# Antibody variants against ribosomal protein uS9

The surface this antibody covered on uS9, a small ribosomal subunit protein from Amoebophilus asiaticus, ran from the N-terminal tail across several strands to a neighbouring helix. It mixed hydrophobic side chains with charged ones and exposed backbone.

Target sequence: MEIINAVGRRKTSIARIYLSNGKGDISINKTSLEKYFPSEAIITLVKQPLQQIEAIDQYDIKINVKGGGFKGQAEAVRLGIARALCEVNPSFRPSLKKEGFLTRDSRMVERKKYGHKKARKSFQFSKR

Starting antibody Fv: VH: QVQLVQSGAEVKKPGSSVKVSCKASGGNFDEDLISWVRQAPGQGLEYLGEVVPGVDMTNYNKKFKGRVTITADKSTSTAYMELSSLRSEDTAVYYCARSRITDDYNKHSDLYWGQGTMVTVSS VL: DVVMTQSPLSLPVTLGQPASISCRSSQSIVSYSGINKLNWFQQRPGQSPRRLIYKASNRASGVPDRFSGSGSGTDFTLKISRVEAEDVGVYYCMQNLGLSATFGQGTKLEIK

Co-folded model of the target and the binder:
Amino acid sequence: MEIINAVGRRKTSIARIYLSNGKGDISINKTSLEKYFPSEAIITLVKQPLQQIEAIDQYDIKINVKGGGFKGQAEAVRLGIARALCEVNPSFRPSLKKEGFLTRDSRMVERKKYGHKKARKSFQFSKR
Amino acid sequence: QVQLVQSGAEVKKPGSSVKVSCKASGGNFDEDLISWVRQAPGQGLEYLGEVVPGVDMTNYNKKFKGRVTITADKSTSTAYMELSSLRSEDTAVYYCARSRITDDYNKHSDLYWGQGTMVTVSS
Amino acid sequence: DVVMTQSPLSLPVTLGQPASISCRSSQSIVSYSGINKLNWFQQRPGQSPRRLIYKASNRASGVPDRFSGSGSGTDFTLKISRVEAEDVGVYYCMQNLGLSATFGQGTKLEIK
């Protein structure tokens, strides 16, 4: 009996997701996804969870996002969409988790970047 | 005080449409979730759909396959439910219900109901 | 769609005695985060429904503590520890997992 409301966070970016049955319309901050984000790569990143469960045209999604830059916002949005999809149908979770879309913290990308250099420099994980 | 006041009873012929209003007072309509539920005489409750006026997003029960249209007018703090192509089995009391959107799984923790609107569909 | 089945459909109870209503879903209604998406509603004669319980066991604001909910997965129970005259009415369970919402058939509680 409700529209799904989920939240995704990445660094200083916070994305609030509203999801309903629909035709695949996605808006961010009252504008279309394609107008909001500057590159096709970022737009594709946002759509990954929907593509993973083969539902690109089944849900309407409205997103309010704030804080951070476009990449951080896109990752927050992707996490929020993935969480919303898990609320739609729990059977989506294994697939979304396997692809890494449910990770709150993308330090794996940072670790991979620092992993090659970690042998030469100290590395500190801290929670802000 | 939060209140929901619905429009009055209606008698309709098969094939026509009905539009029921639900005026919210108190609170902040932009942060509301307005749901619609019906109850045929002597029967149980059935979900029709809902709207979040602040983001103008709707969700519908697929059973009604495009016969239900739910809208909201933020300037009057009023939600509407329109049911088209009426049939005799659409005779029911139609309720709106109001809750608040939250950041967690505690959505709809407080739920306020309208008084109901009787819609009678007869030839 | 998820079908919600209540039993009994009619429940005559002596004033002051406990009452118990069962609700079963045709499939699990547990969210991915482990929350049972099960609600209980009360509808007194001639009145609009009101929510008693959400998340299977949480009492809504203003609901007396004689009402309690329990269960998980597919099997759920509403209990009234001591039935009062004001408890007469119809009780509905409702699931709201995902984008759907479905009600049970209702259980009519009467004082015998």

All structures and binding effects described here were predicted by computation, and none was measured. Residues are numbered sequentially along each chain. H: and L: mark the antibody's heavy and light chains, and unprefixed residues belong to the target.

Initially, CDR-H2 lay over I3, Y18 and K62, while CDR-H3 reached N5 and R16. CDR-L1 met the helix around E87, and CDR-L3 sat between helix and strands. Each mutant was built from and compared with the reference, meaning the best design so far.

Mutant 1. Changing S to T at position L:100 came out slightly behind in the prediction. The serine in CDR-L3 had shared a backbone hydrogen bond with M1, whereas threonine only grazed E2. Its branched side chain may have nudged the local backbone. The starting design remained the reference.

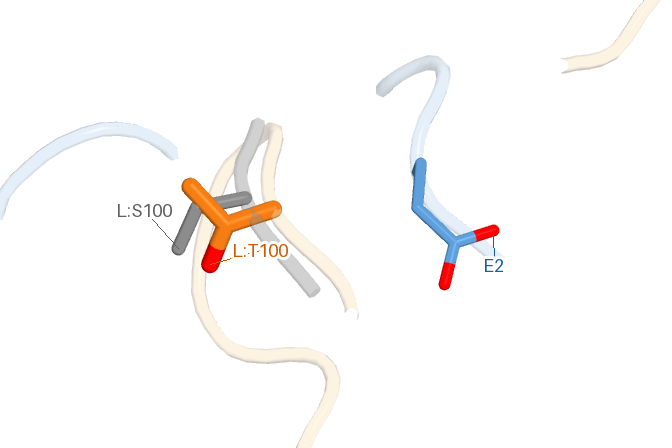
S to T at L:100 beside E2, with the old side chain gray, the new one orange and target residues blue. Dashes in these pictures mark polar contacts in a single prediction; a bond that most other predictions lack is treated as absent in the text.

Mutant 2. Combining V to A at H:52, H to V at H:108 and S to D at L:31 left the prediction about level. The alanine gave up most of valine's contact with I3, and H:108 had no steady partner either way. L:D31 formed a salt bridge with R128 but sat near the like charge of E87, so gains and costs may have cancelled.

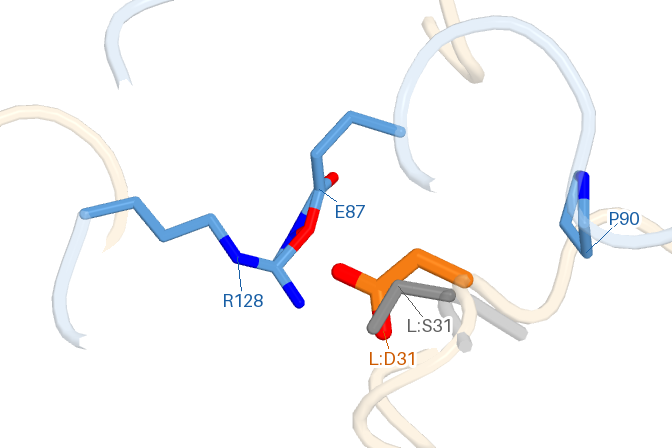
S to D at L:31, with E87, P90 and R128.

Mutant 3. Replacing K with H at L:37 was predicted to be harmless but no help. Neither side chain held a lasting contact with the target, which probably explains why this CDR-L1 position tolerated losing its charge.

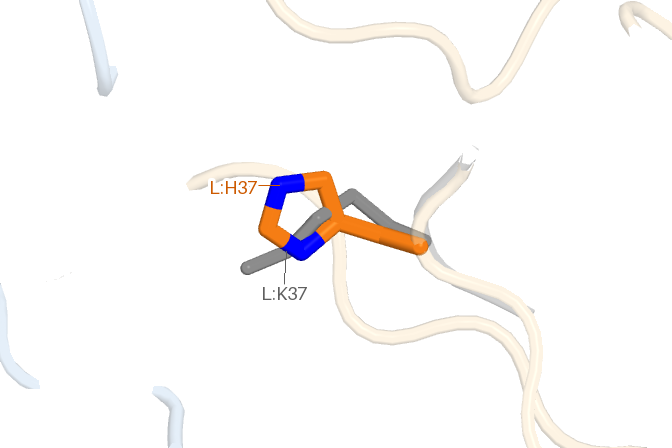
K to H at L:37, with the old binder overlaid on the new pose and no target residue close enough to draw.

Mutant 4. With T to A at H:58, D to F at H:103 and S to T at L:100, the modelled interface improved slightly. H:103 traded a salt bridge to R16 for broad contact with N5, A6, V7, R16 and Y18, a strand surface plausibly suited to a flat ring. H:58 and L:100 lost backbone hydrogen bonds to S20 and M1, respectively. No mutation could be credited alone, and all three entered the new reference.

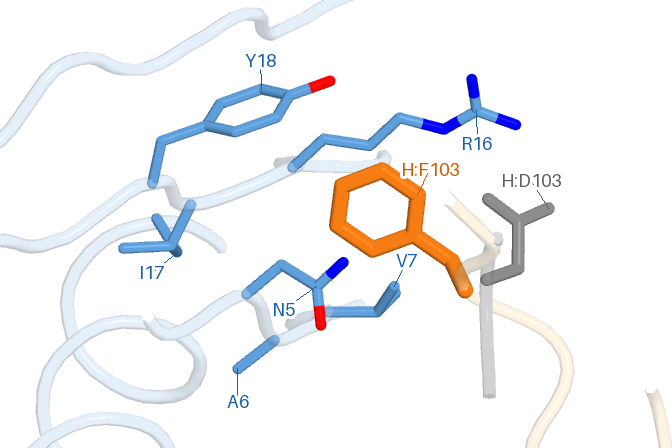
D to F at H:103, with N5, A6, V7, R16, I17 and Y18.

Mutant 5. The mutation S to R at L:33 made the modelled interaction far stronger. Serine and arginine both merely brushed E87. Elsewhere, L:L97 gained contact with P90 and H:I101 lost it with Y18. These small shifts did not explain so large an effect. The arginine was carried forward.

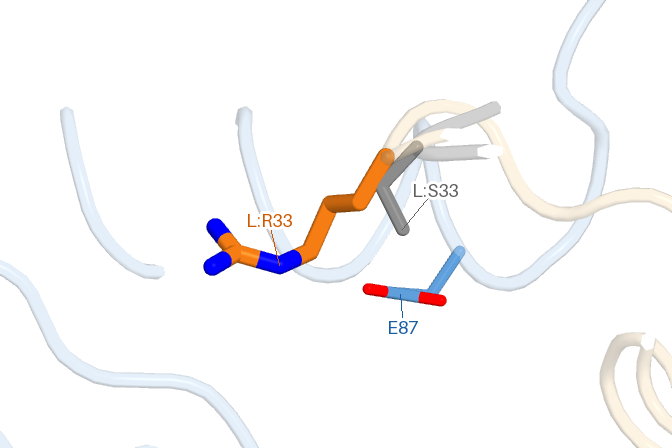
S to R at L:33, beside E87.

Mutant 6. Together, E to D at H:31, N to D at L:96 and T to S at L:100 made little predicted difference. H:31 had no stable target contact, and the light-chain positions only skimmed the N-terminal tail before and after, so there was probably little to disturb.

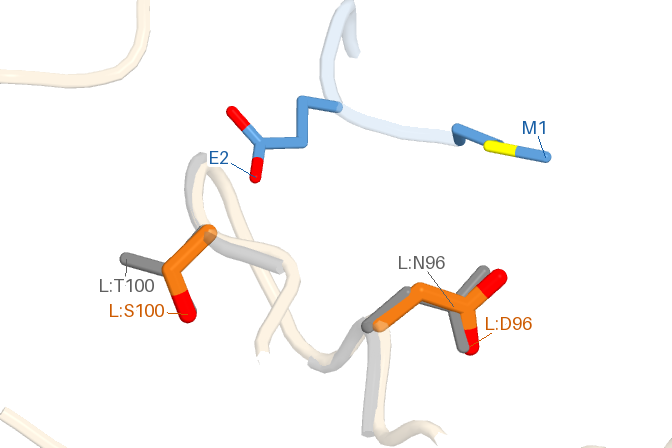
N to D at L:96 and T to S at L:100, with M1 and E2.

Mutant 7. On its own, V to A at H:52 came out about even with the reference. Valine had rested against I3 and Y18, while alanine hardly reached I3. H:L33 picked up contact with I3, perhaps compensating for the smaller side chain.

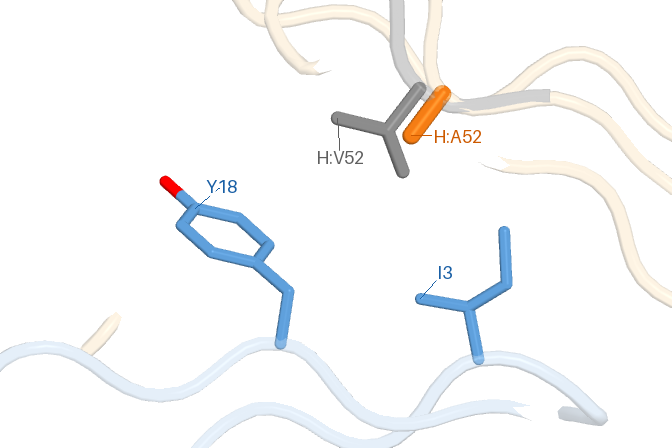
V to A at H:52, with I3 and Y18.

Mutant 8. The modelled interface deteriorated with N to R at L:96 and A to K at L:101. Both new side chains formed salt bridges with E2, replacing uncharged contacts, but E2 lost its packing against H:Y47 and its backbone hydrogen bond to H:E50. The charge pairs may not have repaid the rearrangement of the tail.

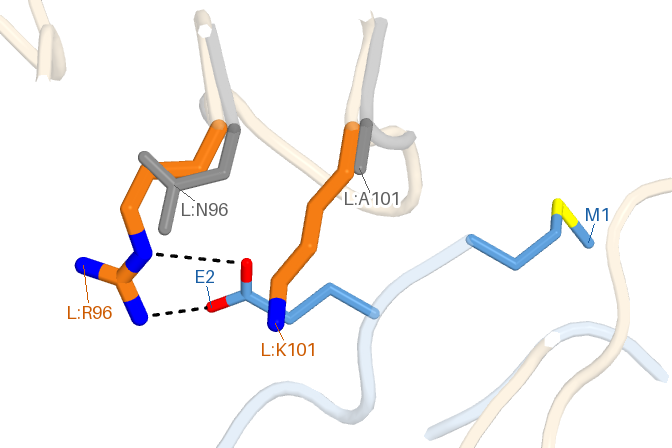
A to K at L:101 and N to R at L:96, with M1 and E2.

Mutant 9. Pairing V to I at H:55 with Y to S at L:32 put the design far behind in the prediction. Isoleucine preserved valine's contacts with Y18 and K62. The tyrosine, however, had spanned C86, E87, P90 and R93, whereas serine only touched C86 and hydrogen-bonded to E87. Losing the ring's cover of the helix was the likelier cause, though it was not tested alone.

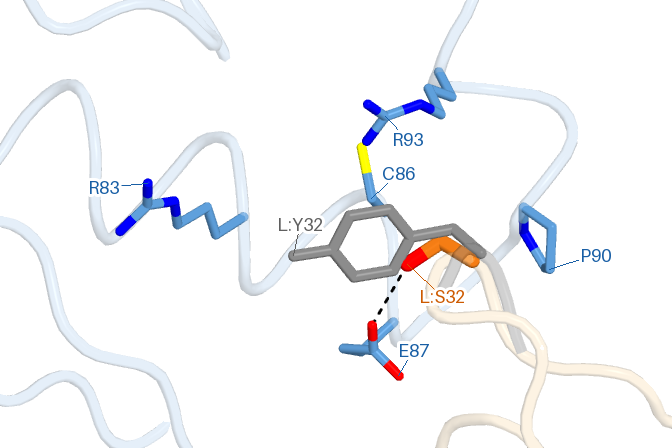
Y to S at L:32, with R83, C86, E87, P90 and R93.

Mutant 10. Changing I to Y at H:101 and F to D at H:103 left the modelled interaction essentially unchanged. Aspartate covered less of the strands than phenylalanine but restored the salt bridge to R16. H:101, previously in only faint contact, now lay against I3 and Y18 and hydrogen-bonded to the I3 backbone. These gains may have offset the missing phenylalanine.

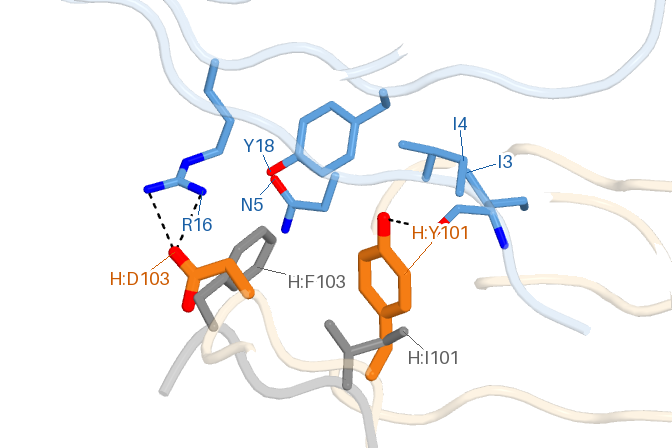
F to D at H:103 and I to Y at H:101, with I3, I4, N5, R16 and Y18, the old binder overlaid on the new pose.

Mutant 11. N to R at L:96 together with L to F at L:99 was predicted to be harmful. Phenylalanine kept leucine's neighbours and added backbone hydrogen bonds with M1 and E2. Arginine again paired with E2, which lost its links to H:Y47 and H:E50 as in mutant 8. That repetition cast suspicion on the arginine, although the bulkier ring could also have contributed.

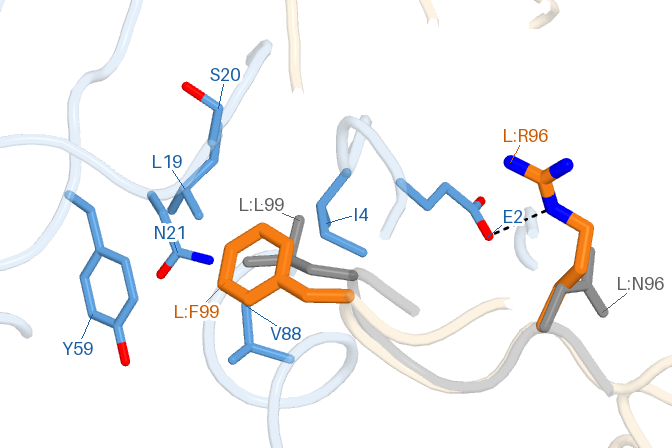
L to F at L:99 and N to R at L:96, with E2, I4, L19, Y59 and V88, the old binder overlaid on the new pose.

Mutant 12. After F to E at H:103, the modelled interaction got weaker. Of the patch the ring had covered, glutamate retained only V7, and it made no salt bridge to R16. It apparently offered neither phenylalanine's breadth nor the charge pairing of the shorter aspartate.

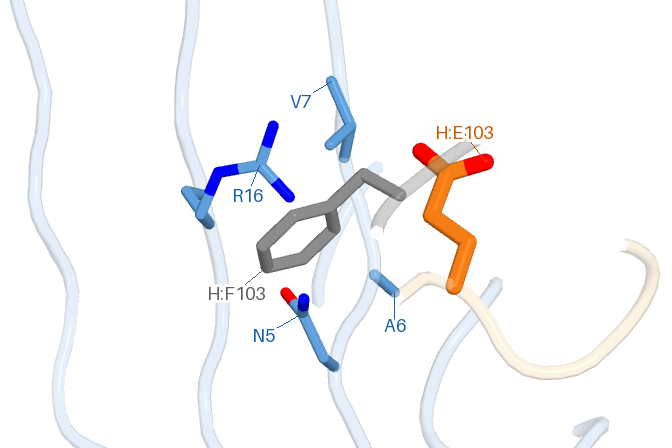
F to E at H:103, with N5, A6, V7 and R16, the old binder overlaid on the new pose.

Mutant 13. V to A at H:52 plus A to T at H:58 was neutral in the prediction. H:52 again withdrew from I3 and Y18, while H:58 recovered its backbone hydrogen bond to S20. Since the H:52 mutation had been neutral alone, that bond seemed to add little.

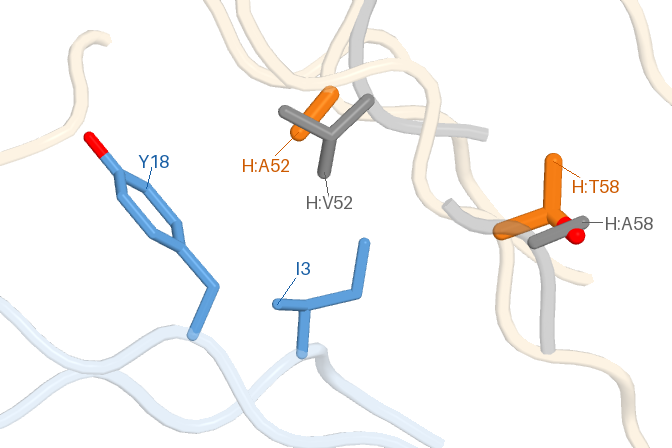
A to T at H:58 and V to A at H:52, with I3 and Y18.

Mutant 14. Combining L to K at H:33 with V to A at H:52 came out slightly ahead in the prediction. Leucine's packing against M1 gave way to a lysine lightly touching E2 and I3, and alanine again only grazed I3. A positive charge near acidic E2 may have helped, though no salt bridge appeared and lysine was never tried without the alanine. This pair joined the reference.

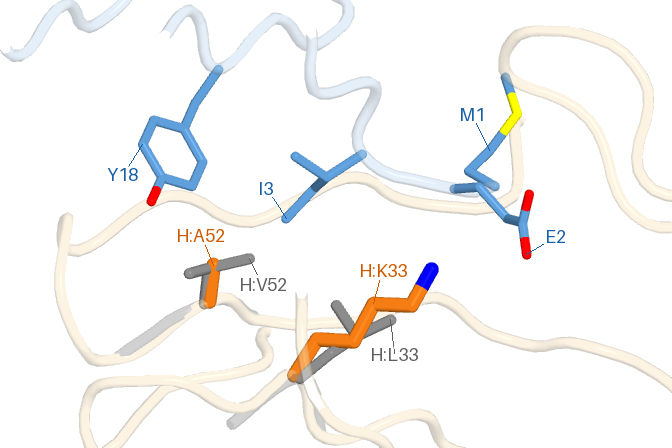
V to A at H:52 and L to K at H:33, with M1, E2, I3 and Y18.

Mutant 15. The prediction hardly moved with E to D at H:31, F to Y at H:103 and T to S at L:100. Tyrosine covered much the same patch as phenylalanine and hydrogen-bonded to Y18, suggesting that either ring suited the site. The other two positions stayed peripheral.

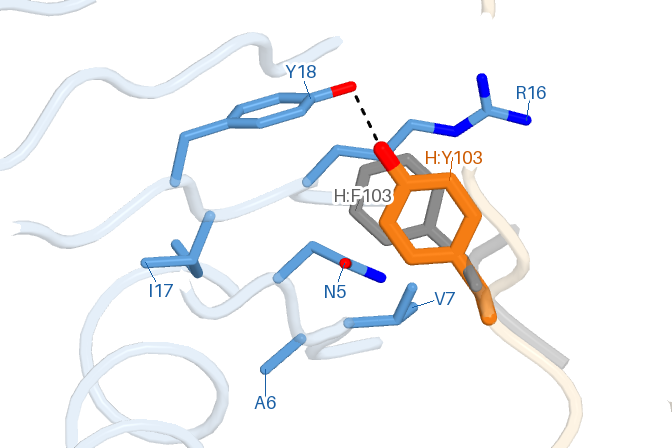
F to Y at H:103, with N5, A6, V7, R16, I17 and Y18.

Mutant 16. Swapping L to I at L:99 weakened the modelled interaction. Leucine had nestled among I4, L19, S20, Y59 and V88. Isoleucine kept Y59 and V88 and reached N21, but lost I4, L19 and S20. Because the two are equally large and similarly hydrophobic, the position of the branch probably mattered.

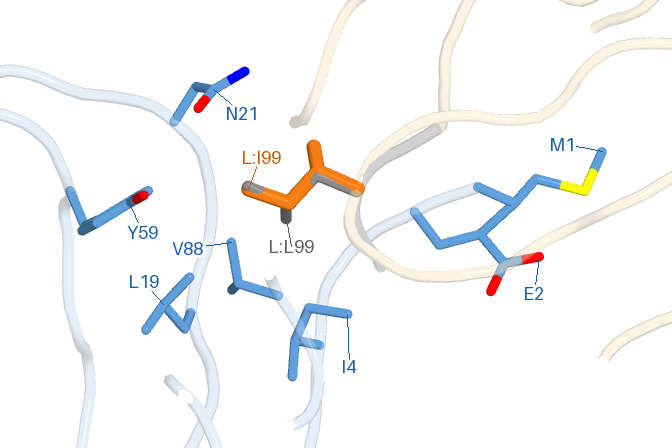
L to I at L:99, with M1, E2, I4, L19, N21, Y59 and V88.

Mutant 17. With V to Y at H:55 and L to F at L:99, the modelled interface deteriorated sharply. Tyrosine added a hydrogen bond to Y18 and leaned on K62, but neighbouring H:D56 lost its backbone bond to K62 and H:M57 lost contact with I61. Phenylalanine stayed in leucine's pocket without the backbone bond to E2. Extra bulk at either site may have unsettled the fit.

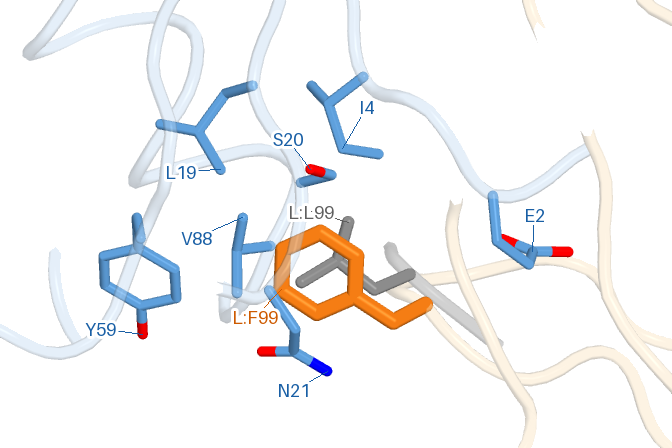
L to F at L:99, with E2, I4, L19, S20, N21, Y59 and V88.

Mutant 18. N to G at H:106 with T to S at L:100 was predicted to be harmless, and the reference stood. Glycine removed only a glancing contact with R107, while serine skimmed M1 and E2 just as threonine had.

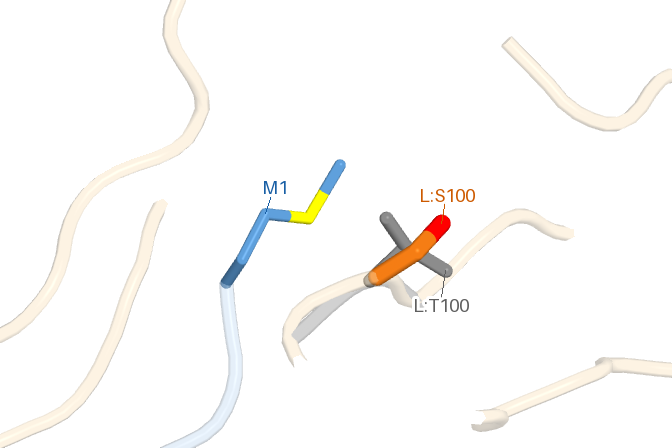
T to S at L:100, beside M1.

The best design overall was mutant 14, which came out far ahead of the start in the prediction and had a confidently modelled interface. It carried H:K33, H:A52, H:A58, H:F103, L:R33 and L:T100.

Its sequence: VH: QVQLVQSGAEVKKPGSSVKVSCKASGGNFDEDKISWVRQAPGQGLEYLGEVAPGVDMANYNKKFKGRVTITADKSTSTAYMELSSLRSEDTAVYYCARSRITFDYNKHSDLYWGQGTMVTVSS VL: DVVMTQSPLSLPVTLGQPASISCRSSQSIVSYRGINKLNWFQQRPGQSPRRLIYKASNRASGVPDRFSGSGSGTDFTLKISRVEAEDVGVYYCMQNLGLTATFGQGTKLEIK

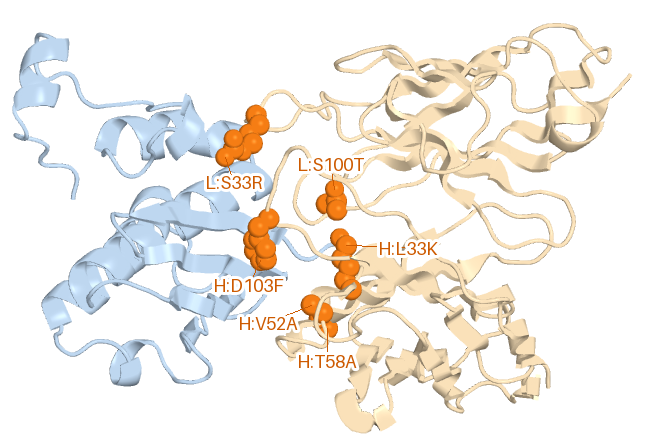
The whole final complex, with the target pale blue, the binder pale orange and side chains that differ from the start as orange spheres.

For this target, the predictions favored well-fitted hydrophobic side chains supported by backbone hydrogen bonds. They pointed to leucine at L:99 for the pocket around I4, L19, Y59 and V88, and probably tyrosine at L:32 for the helix. At H:103, phenylalanine or tyrosine covered the strands, although aspartate with tyrosine at H:101 did about as well. H:E50, H:M57 and H:N59 held the tail and strands but were never varied. Arginine at L:33 gave the largest predicted gain, for reasons the contacts left open, and lysine at H:33 with alanine at H:52 added a little.

The predictions argued against isoleucine at L:99 and glutamate at H:103. Less certainly, because these came in combinations, they disfavored a small residue at L:32, aromatic bulk at H:55 or L:99, and long positive side chains reaching for E2 from L:96 or L:101. New salt bridges and hydrogen bonds did not reliably improve the modelled interface when existing contacts were lost along the way.